# Editing an antibody Fv against a Flavobacterium DUF1493 family protein

The target was a DUF1493 family protein from Flavobacterium: MPLSLGLRDEENERINNQLKKLISLVFVPDGWSDTTADEDLSQIGLSLGKLKGITPDELNNHLKDTGLDWANIELFADFMAELSQKQEFENLKPKAVSLYSFIQMGSKMFSFDITSKIARLKQ

The starting Fv, with its heavy (H:) and light (L:) chains each numbered sequentially: VH: QITLKESGPTLVKPTQTLTLTCSFSGFSLTTPRIGVGWIRQPPGKALEWLALIDSNDDKYHTTSLKTRLTISKDTSKNQVVLTMTNMDPVDTATYYCAREKLIISLLQWIMGIWGQGTTVTVSS VL: ELVLTQPPSVSAAPGQKVTISCSGSSSKVERLAISWYQQLPGTAPKLLIYDNDQRLSGIPDRFSGSKSGTSATLGITGLQTGDEADYYCGTWDRSVKETVFGGGTELTVL

Predicted structure:
């Protein structure tokens, strides 16, 4: 079931582009900036500081209430998974795992990719 | 600064076993989702990926050569060793090691940093 | 077995644009991300682009990547003589758990 029924296609596409940019910045360390990341995260009511303090359930509910579609929620989980590889953000790992699980339960669809991402993240 | 350097014999006779060592610095194989892979390139020909060992000690080998390849690591020495049996003149190539990283969002290994390579000639 | 096919060579004058194709032999390439490597003469390969279109830090934006279906493309604009190199596409084929490279493309800047 799509979670994003409350958002217009234009807003989902904008958020999609923003999330792809965030993921790109994590992969390219020289391009990473807390200020740039916070600016992009503010578009969905978040910040790096909030991510460090938020519980998994609070994060899942926030993204659901914001109206992101499942593709965008997976991109956000991907962002958190990659960011959690930095020592400063290690506590995001269980939150990323929770969010991946949230996607599978909420969409009611099995995904080999999501299952594999969870397994690799837990290593 | 991450660096990798290949070492081993530059000349090997047919049927002999080649042993190559990749010595690296600036990263550790204790870090999850990091690995060291081996790639070769015969003179004037394309790159051919050979093998990968990751921090979890999972090992992967190109299908066509898997019976000839062994890969191992010594995490404390920051070394990865590739062994290739039954060498033949067609195995003459430059051999590279590279740091590989698993990008979780892609579920793919990418080779971001390469050694300078070592040339191995197999001649009777 | 997945094969990535590239043209053997391409050429263009300084300042022009060139594209290098990378065609997958299997529909599985639709789900696999393509990387691009540059190998300058006498040197080791260097990763330029991963995930089809993501440039590594320090790679000029005149290098671009795209993918449509089973085919990927590396584009280079504003060609410079320093761009003369062999270019390889590659991907991790997770079904057989190995990296596959294309055959390589020699770029000549005339």
């Amino acid at each position: 079931m799509p979670l994003s029924l409350g958002l217009r296609d234009e807003e989902n596409e904008r958020i999609n582009n923003q999330l792809k940019k965030l993921i790109s910045l994590v992969f390219v360390p020289d391009g990473w900036s807390d200020t740039t990341a916070d600016e992009d995260l503010s578009q969905i009511g978040l910040s790096l500081g909030k991510l460090k303090g938020i519980t998994p359930d609070e994060l899942n509910n926030h993204l659901k209430d914001t109206g992101l579609d499942w593709a965008n929620i997976e991109l956000f989980a991907d962002f958190m998974a990659e960011l959690s590889q930095k020592q400063e953000f290690e506590n995001l790992k269980p939150k990323a795992v929770s969010l991946y699980s949230f996607i599978q339960m909420g969409s009611k669809m099995f995904s080999f990719d999501i299952t594999s991402k969870i397994a690799r993240l837990k290593q | 600064q991450i660096t990798l350097k290949e070492s081993g014999p530059t000349l090997v006779k047919p049927t002999q076993t080649l042993t190559l060592t990749c010595s690296f610095s600036g990263f550790s194989l204790t870090t999850p989702r990091i690995g060291v892979g081996w790639i070769r390139q015969p003179p004037g020909k394309a790159l051919e990926w050979l093998a990968l060992i990751d921090s979890n000690d999972d090992k992967y080998h190109t299908t066509s050569l898997k019976t000839r390849l062994t890969i191992s690591k010594d995490t404390s020495k920051n070394q990865v060793v590739l062994t290739m049996t039954n060498m033949d003149p067609v195995d003459t190539a430059t051999y590279y090691c590279a740091r590989e990283k698993l990008i979780i969002s892609l579920l793919q290994w990418i080779m971001g940093i390469w050694g300078q390579g070592t040339t191995v000639t197999v001649s009777s | 077995e997945l094969v990535l096919t590239q043209p053997p060579s391409v050429s263009a004058a300084p300042g022009q644009k060139v594209t290098i194709s990378c065609s997958g032999s299997s529909s599985k390439v639709e789900r696999l991300a393509i990387s691009w490597y540059q190998q300058l003469p006498g040197t080791a390969p260097k990763l330029l682009i991963y995930d089809n279109d993501q440039r590594l830090s320090g790679i000029p934006d005149r290098f671009s990547g795209s993918k449509s279906g089973t085919s990927a493309t590396l584009g280079i604009t504003g060609l410079q003589t320093g761009d003369e190199a062999d270019y390889y596409c590659g991907t991790w084929d997770r079904s057989v758990k190995e990296t596959v490279f294309g055959g390589g493309t020699e770029l000549t800047v005339l």

Every structure and every effect on binding described here was computed, not measured.

## Trial 1: P to S at H:32 and R to K at L:31

The first trial changed P to S at position H:32 in CDR-H1 and R to K at position L:31 in CDR-L1. It ranked worse than the starting design, which remained the parent, the design on which the next edits were made. Serine frees a backbone that proline restrains, while lysine keeps arginine's charge. Neither design could be placed reliably on the target, so contacts could not explain the result.

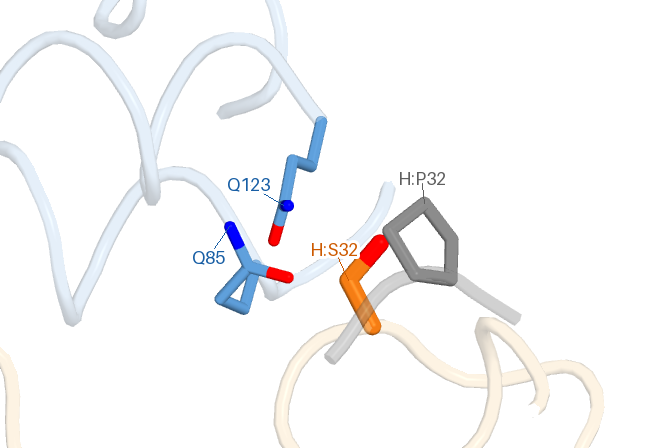
P to S at position H:32 is shown with target Q85 and Q123, with the old side chain gray, the new one orange and the target's residues blue. Each close-up shows one of several predicted models, with close polar atoms joined by dashes; the description keeps to bonds found in a majority of the models.

## Trial 2: P to L at H:32 and N to T at H:56

With P to L at position H:32 and N to T at position H:56 in CDR-H2, predicted affinity decreased, and the parent was kept. The binding mode was still uncertain. Both a small polar and a larger hydrophobic replacement for H:P32 had now ranked worse, hinting that proline's rigidity helped, although neither was tested alone.

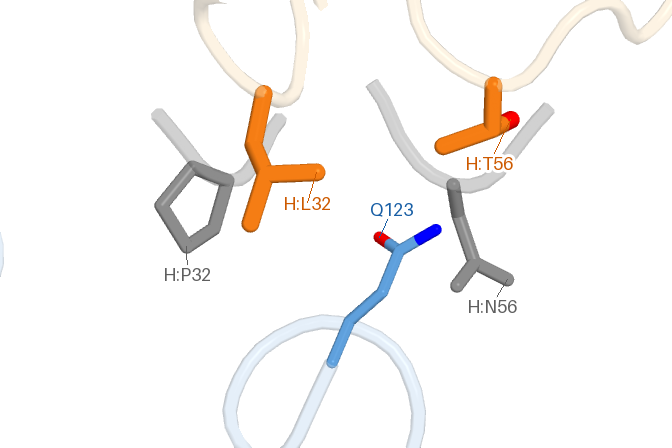
P to L at position H:32 and N to T at position H:56 are shown with target Q123.

## Trial 3: R to P at H:33 and L to R at L:56

Pairing R to P at position H:33 in CDR-H1 with L to R at position L:56 in CDR-L2 gave a design that ranked worse and was dropped. One loop lost a positive charge and the other gained one, but without a dependable model of the complex, the cause stayed open.

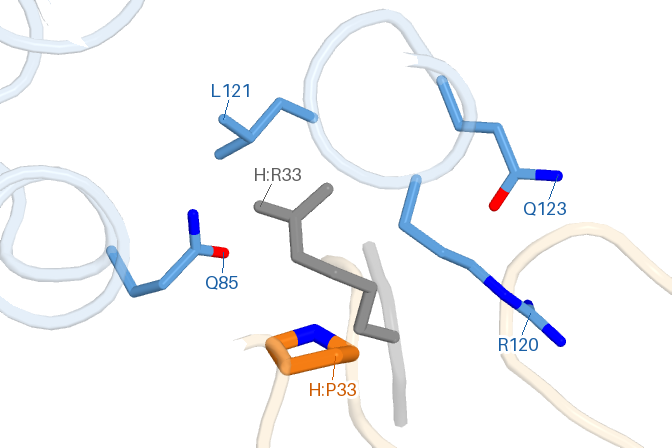
R to P at position H:33 is shown with target Q85, R120, L121 and Q123.

## Trial 4: K to H at H:101

A single edit in CDR-H3, K to H at position H:101, increased predicted affinity. The Fv now took up a well-defined position, with H:H101 resting against target F27 and hydrogen bonding to target E82. Histidine's compact ring probably suited this spot because it offers a flat surface to an aromatic neighbor and a polar nitrogen to an acidic one, with less flexibility than lysine. This design became the parent.

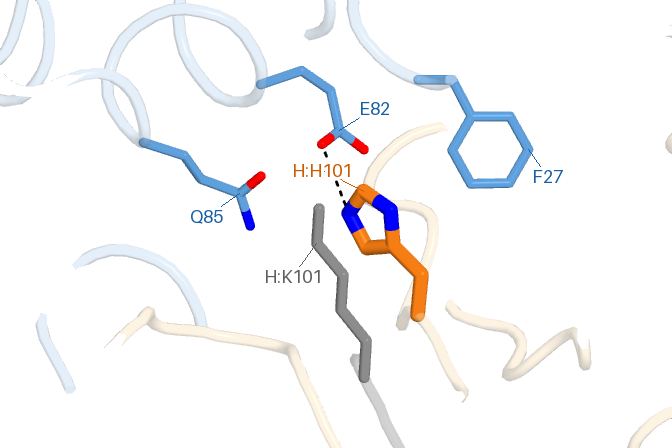
K to H at position H:101 is shown with target F27, E82 and Q85.

## Trial 5: Y to D at L:50

Changing Y to D at position L:50, in the framework, made the design rank far worse. In the parent, L:Y50 lay against target S24 and F27; with aspartate, the Fv no longer had a clear placement. A short, charged side chain was probably a poor substitute for a ring covering this partly hydrophobic helix surface. Tyrosine stayed.

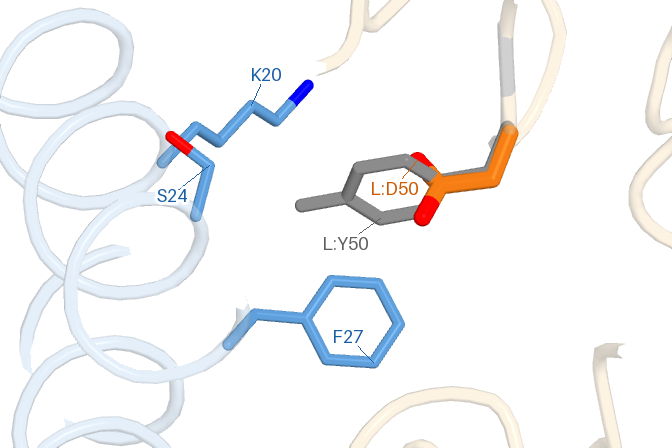
Y to D at position L:50 is shown on the parent's pose, with target K20, S24 and F27.

## Trial 6: I to R at H:103

Predicted affinity decreased after I to R at position H:103 in CDR-H3. Isoleucine had made nonpolar contact with target F27, whereas the arginine variant could not be positioned with confidence. Bringing a long, charged side chain into that hydrophobic contact may have disrupted it. The edit was discarded.

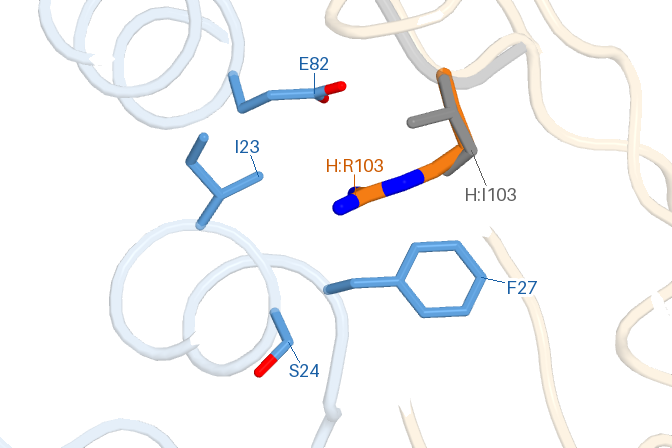
I to R at position H:103 is shown with target I23, S24, F27 and E82.

## Trial 7: H to K at H:101 and M to L at H:111

This trial combined H to K at position H:101 with M to L at position H:111, both in CDR-H3, and ranked far worse. The modelled complex became uncertain again. H:M111 had made no consistent target contact, while H:H101 had engaged target F27 and E82. Given trial 4, losing histidine was the likelier cause, though an effect of leucine could not be excluded. The parent stood.

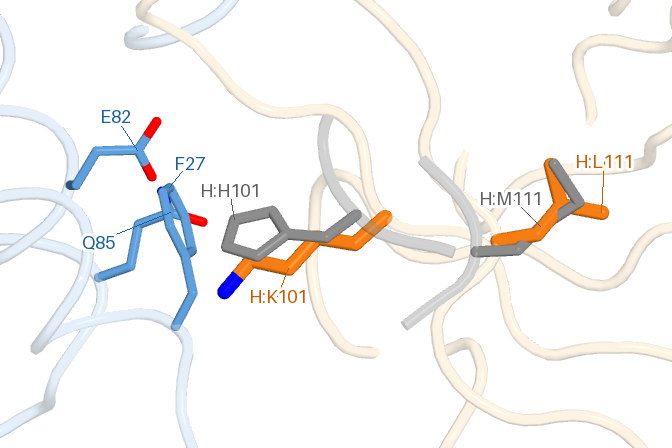
H to K at position H:101 and M to L at position H:111 are shown with target F27, E82 and Q85.

## Trial 8: L to F at H:107 and L to K at L:56

Together, L to F at position H:107 in CDR-H3 and L to K at position L:56 sharply decreased predicted affinity. H:L107 had nestled against target D113, S116 and K117, and L:L56 against target V28; the variant had no reliable binding mode. Phenylalanine may have been too bulky, or lysine too polar beside a valine, but the trial could not separate these possibilities. Both leucines were retained.

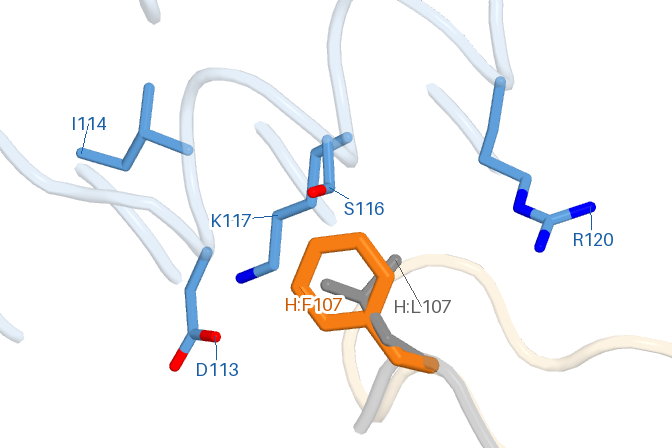
L to F at position H:107 is shown with target D113, I114, S116, K117 and R120.

## Trial 9: Y to F at L:50

The variant with Y to F at position L:50 ranked worse and was set aside. Phenylalanine kept the ring that had met target S24 and F27, yet the Fv's placement became uncertain. This suggested that tyrosine's hydroxyl mattered too, perhaps as a polar partner for target S24, although the parent showed no such hydrogen bond.

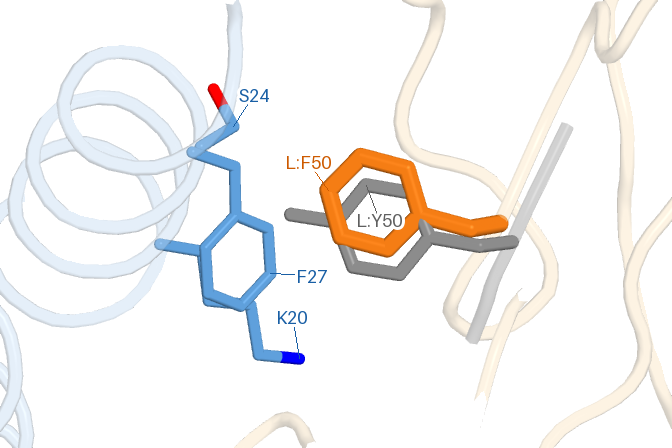
Y to F at position L:50 is shown with target K20, S24 and F27.

## Trial 10: I to L at H:103 and S to R at H:105

Two CDR-H3 edits, I to L at position H:103 and S to R at position H:105, greatly increased predicted affinity. Leucine preserved isoleucine's contact with target F27 and also reached target E82. Where serine had touched target D78, arginine lay against both L75 and D78 and made a backbone hydrogen bond with target K117. Its longer reach may have outweighed the drawback of sitting near another positive charge, target K20.

Elsewhere, H:I2 gained contact with target P29 and L:Y50 formed a hydrogen bond to target S24, while H:I104 lost contact with target D78. Neither edit could be credited alone, and both passed into the new parent.

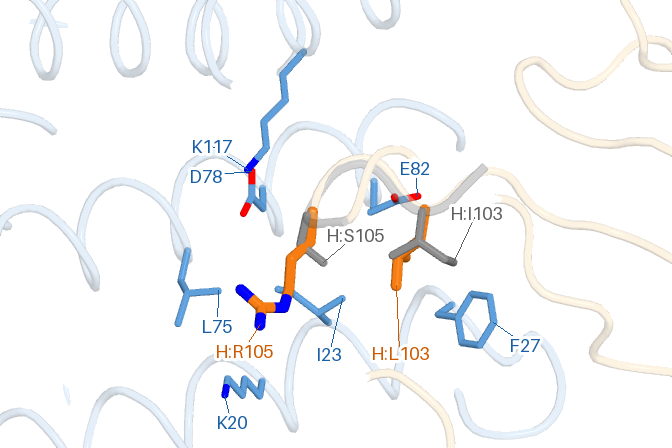
I to L at position H:103 and S to R at position H:105 are shown with target K20, F27, L75, D78, E82 and K117.

## Trial 11: D to E at H:54 and G to V at H:112

With D to E at position H:54 in CDR-H2 and G to V at position H:112 in CDR-H3, the design ranked better. Aspartate had only grazed target R120, but glutamate, one carbon longer, formed a salt bridge with it. Glycine had made no lasting contact, while valine settled against target F27 and P29. The charge pairing, the added hydrophobic contact or both could explain the gain, and the pair was carried forward.

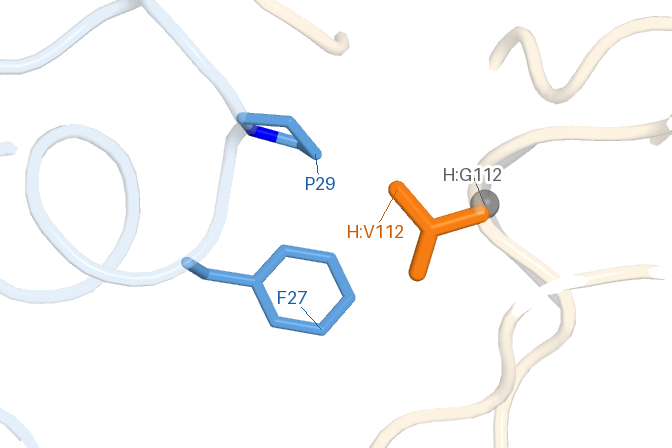
G to V at position H:112 is shown with target F27 and P29.

## Trial 12: V to L at H:112 and S to D at L:57

Introducing V to L at position H:112 and S to D at position L:57 in CDR-L2 left predicted affinity essentially unchanged. Leucine met target F27 and P29 just as valine had, so its extra size apparently offered little. L:S57 had brushed target V28, and aspartate found no regular partner. H:L107 picked up contact with target D113, with no net benefit, and the parent was kept.

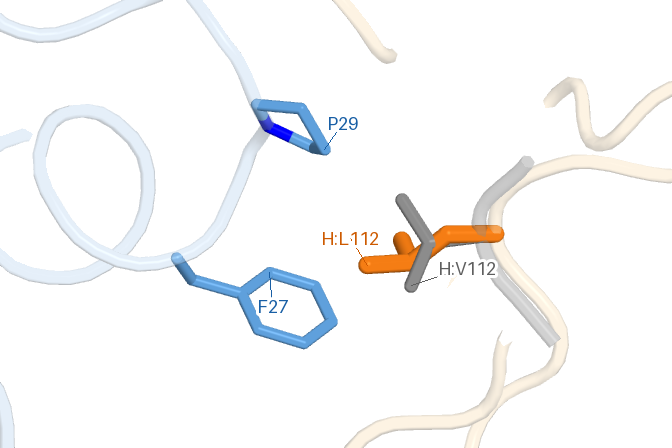
V to L at position H:112 is shown with target F27 and P29.

## Trial 13: H to R at H:101 and L to P at H:103

The combination of H to R at position H:101 and L to P at position H:103 ranked far worse and was rejected. Arginine still touched target F27 and formed a salt bridge with target E82, while proline kept the F27 contact but lost E82.

The effects spread further. H:I104 gained contacts with target R120 and L121, and H:R105 with target I23. However, H:T31 and H:P32 lost their hold on target Q85, and H:E54 lost its salt bridge to target R120. One or both edits may have reshaped CDR-H3 at the expense of neighboring loops.

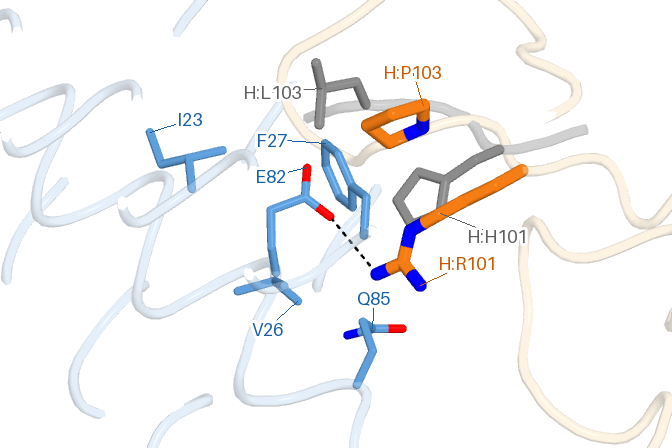
H to R at position H:101 and L to P at position H:103 are shown with target I23, V26, F27, E82 and Q85.

## Trial 14: R to L at H:33 and Q to Y at L:54

After R to L at position H:33 and Q to Y at position L:54 in CDR-L2, predicted affinity decreased steeply. Arginine had lightly touched target A81, S84, Q85, R120 and L121, whereas leucine leaned on R120 alone. Tyrosine kept glutamine's contact with target K20 and added target S24. The backbone hydrogen bond between H:P32 and target Q85 disappeared, so arginine may have helped position CDR-H1, but the contacts did not fully explain so large a drop. Neither edit was kept.

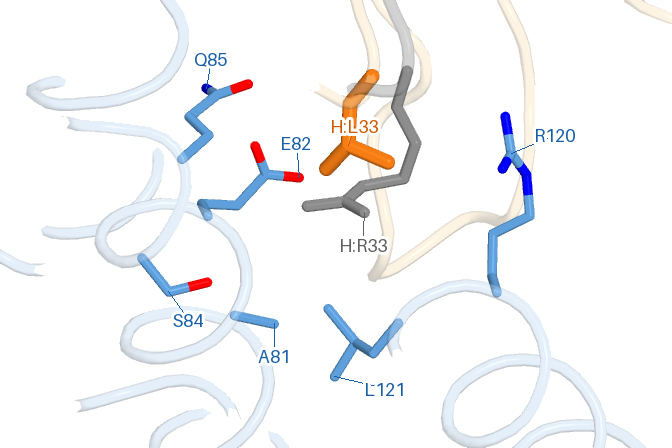
R to L at position H:33 is shown with target A81, S84, Q85, R120 and L121.

## The design with the retained edits

The best design came from trial 11 and ranked far better than the start, with a confidently predicted interface. It carried D to E at position H:54, K to H at H:101, I to L at H:103, S to R at H:105 and G to V at H:112.

Its sequence: VH: QITLKESGPTLVKPTQTLTLTCSFSGFSLTTPRIGVGWIRQPPGKALEWLALIESNDDKYHTTSLKTRLTISKDTSKNQVVLTMTNMDPVDTATYYCAREHLLIRLLQWIMVIWGQGTTVTVSS VL: ELVLTQPPSVSAAPGQKVTISCSGSSSKVERLAISWYQQLPGTAPKLLIYDNDQRLSGIPDRFSGSKSGTSATLGITGLQTGDEADYYCGTWDRSVKETVFGGGTELTVL

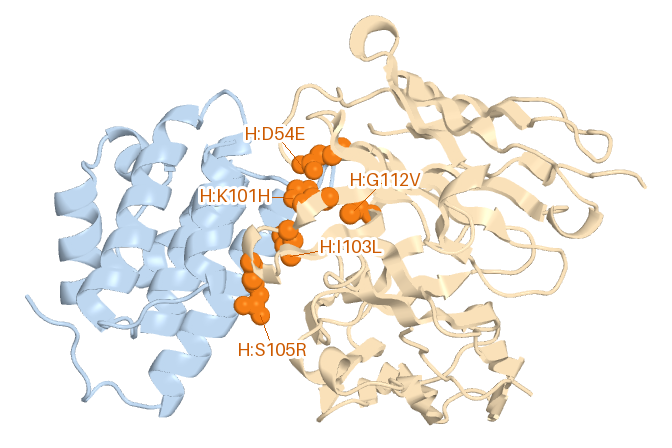
The whole final complex is shown with the target pale blue, the binder pale orange and the side chains that differ from the start as orange spheres.

## What this target wants from a binder

The predictions favored rings and hydrophobic side chains around target F27, V28 and P29. H:H101, H:L103, H:I110, H:V112 and L:Y50 surrounded F27, L:L56 covered V28, and H:I2, H:V112 and H:I113 met P29. Single edits gave the clearest support to histidine at H:101 and tyrosine at L:50, rings that also hydrogen bonded to target E82 and S24, respectively. At H:112, valine and leucine both appeared acceptable.

Beyond that patch, paired edits favored longer side chains: glutamate at H:54 for target R120, and arginine at H:105 along target L75 and D78. H:I104 and H:L107 added nonpolar contact around target K117, while H:T31 and H:P32 held target Q85.

The predictions disfavored lysine at H:101, arginine at H:103, and aspartate or phenylalanine at L:50. Less directly, paired edits argued against replacing H:P32 or H:R33, a positive charge at L:56, phenylalanine at H:107, and arginine at H:101 together with proline at H:103, where a new salt bridge came at the cost of established contacts.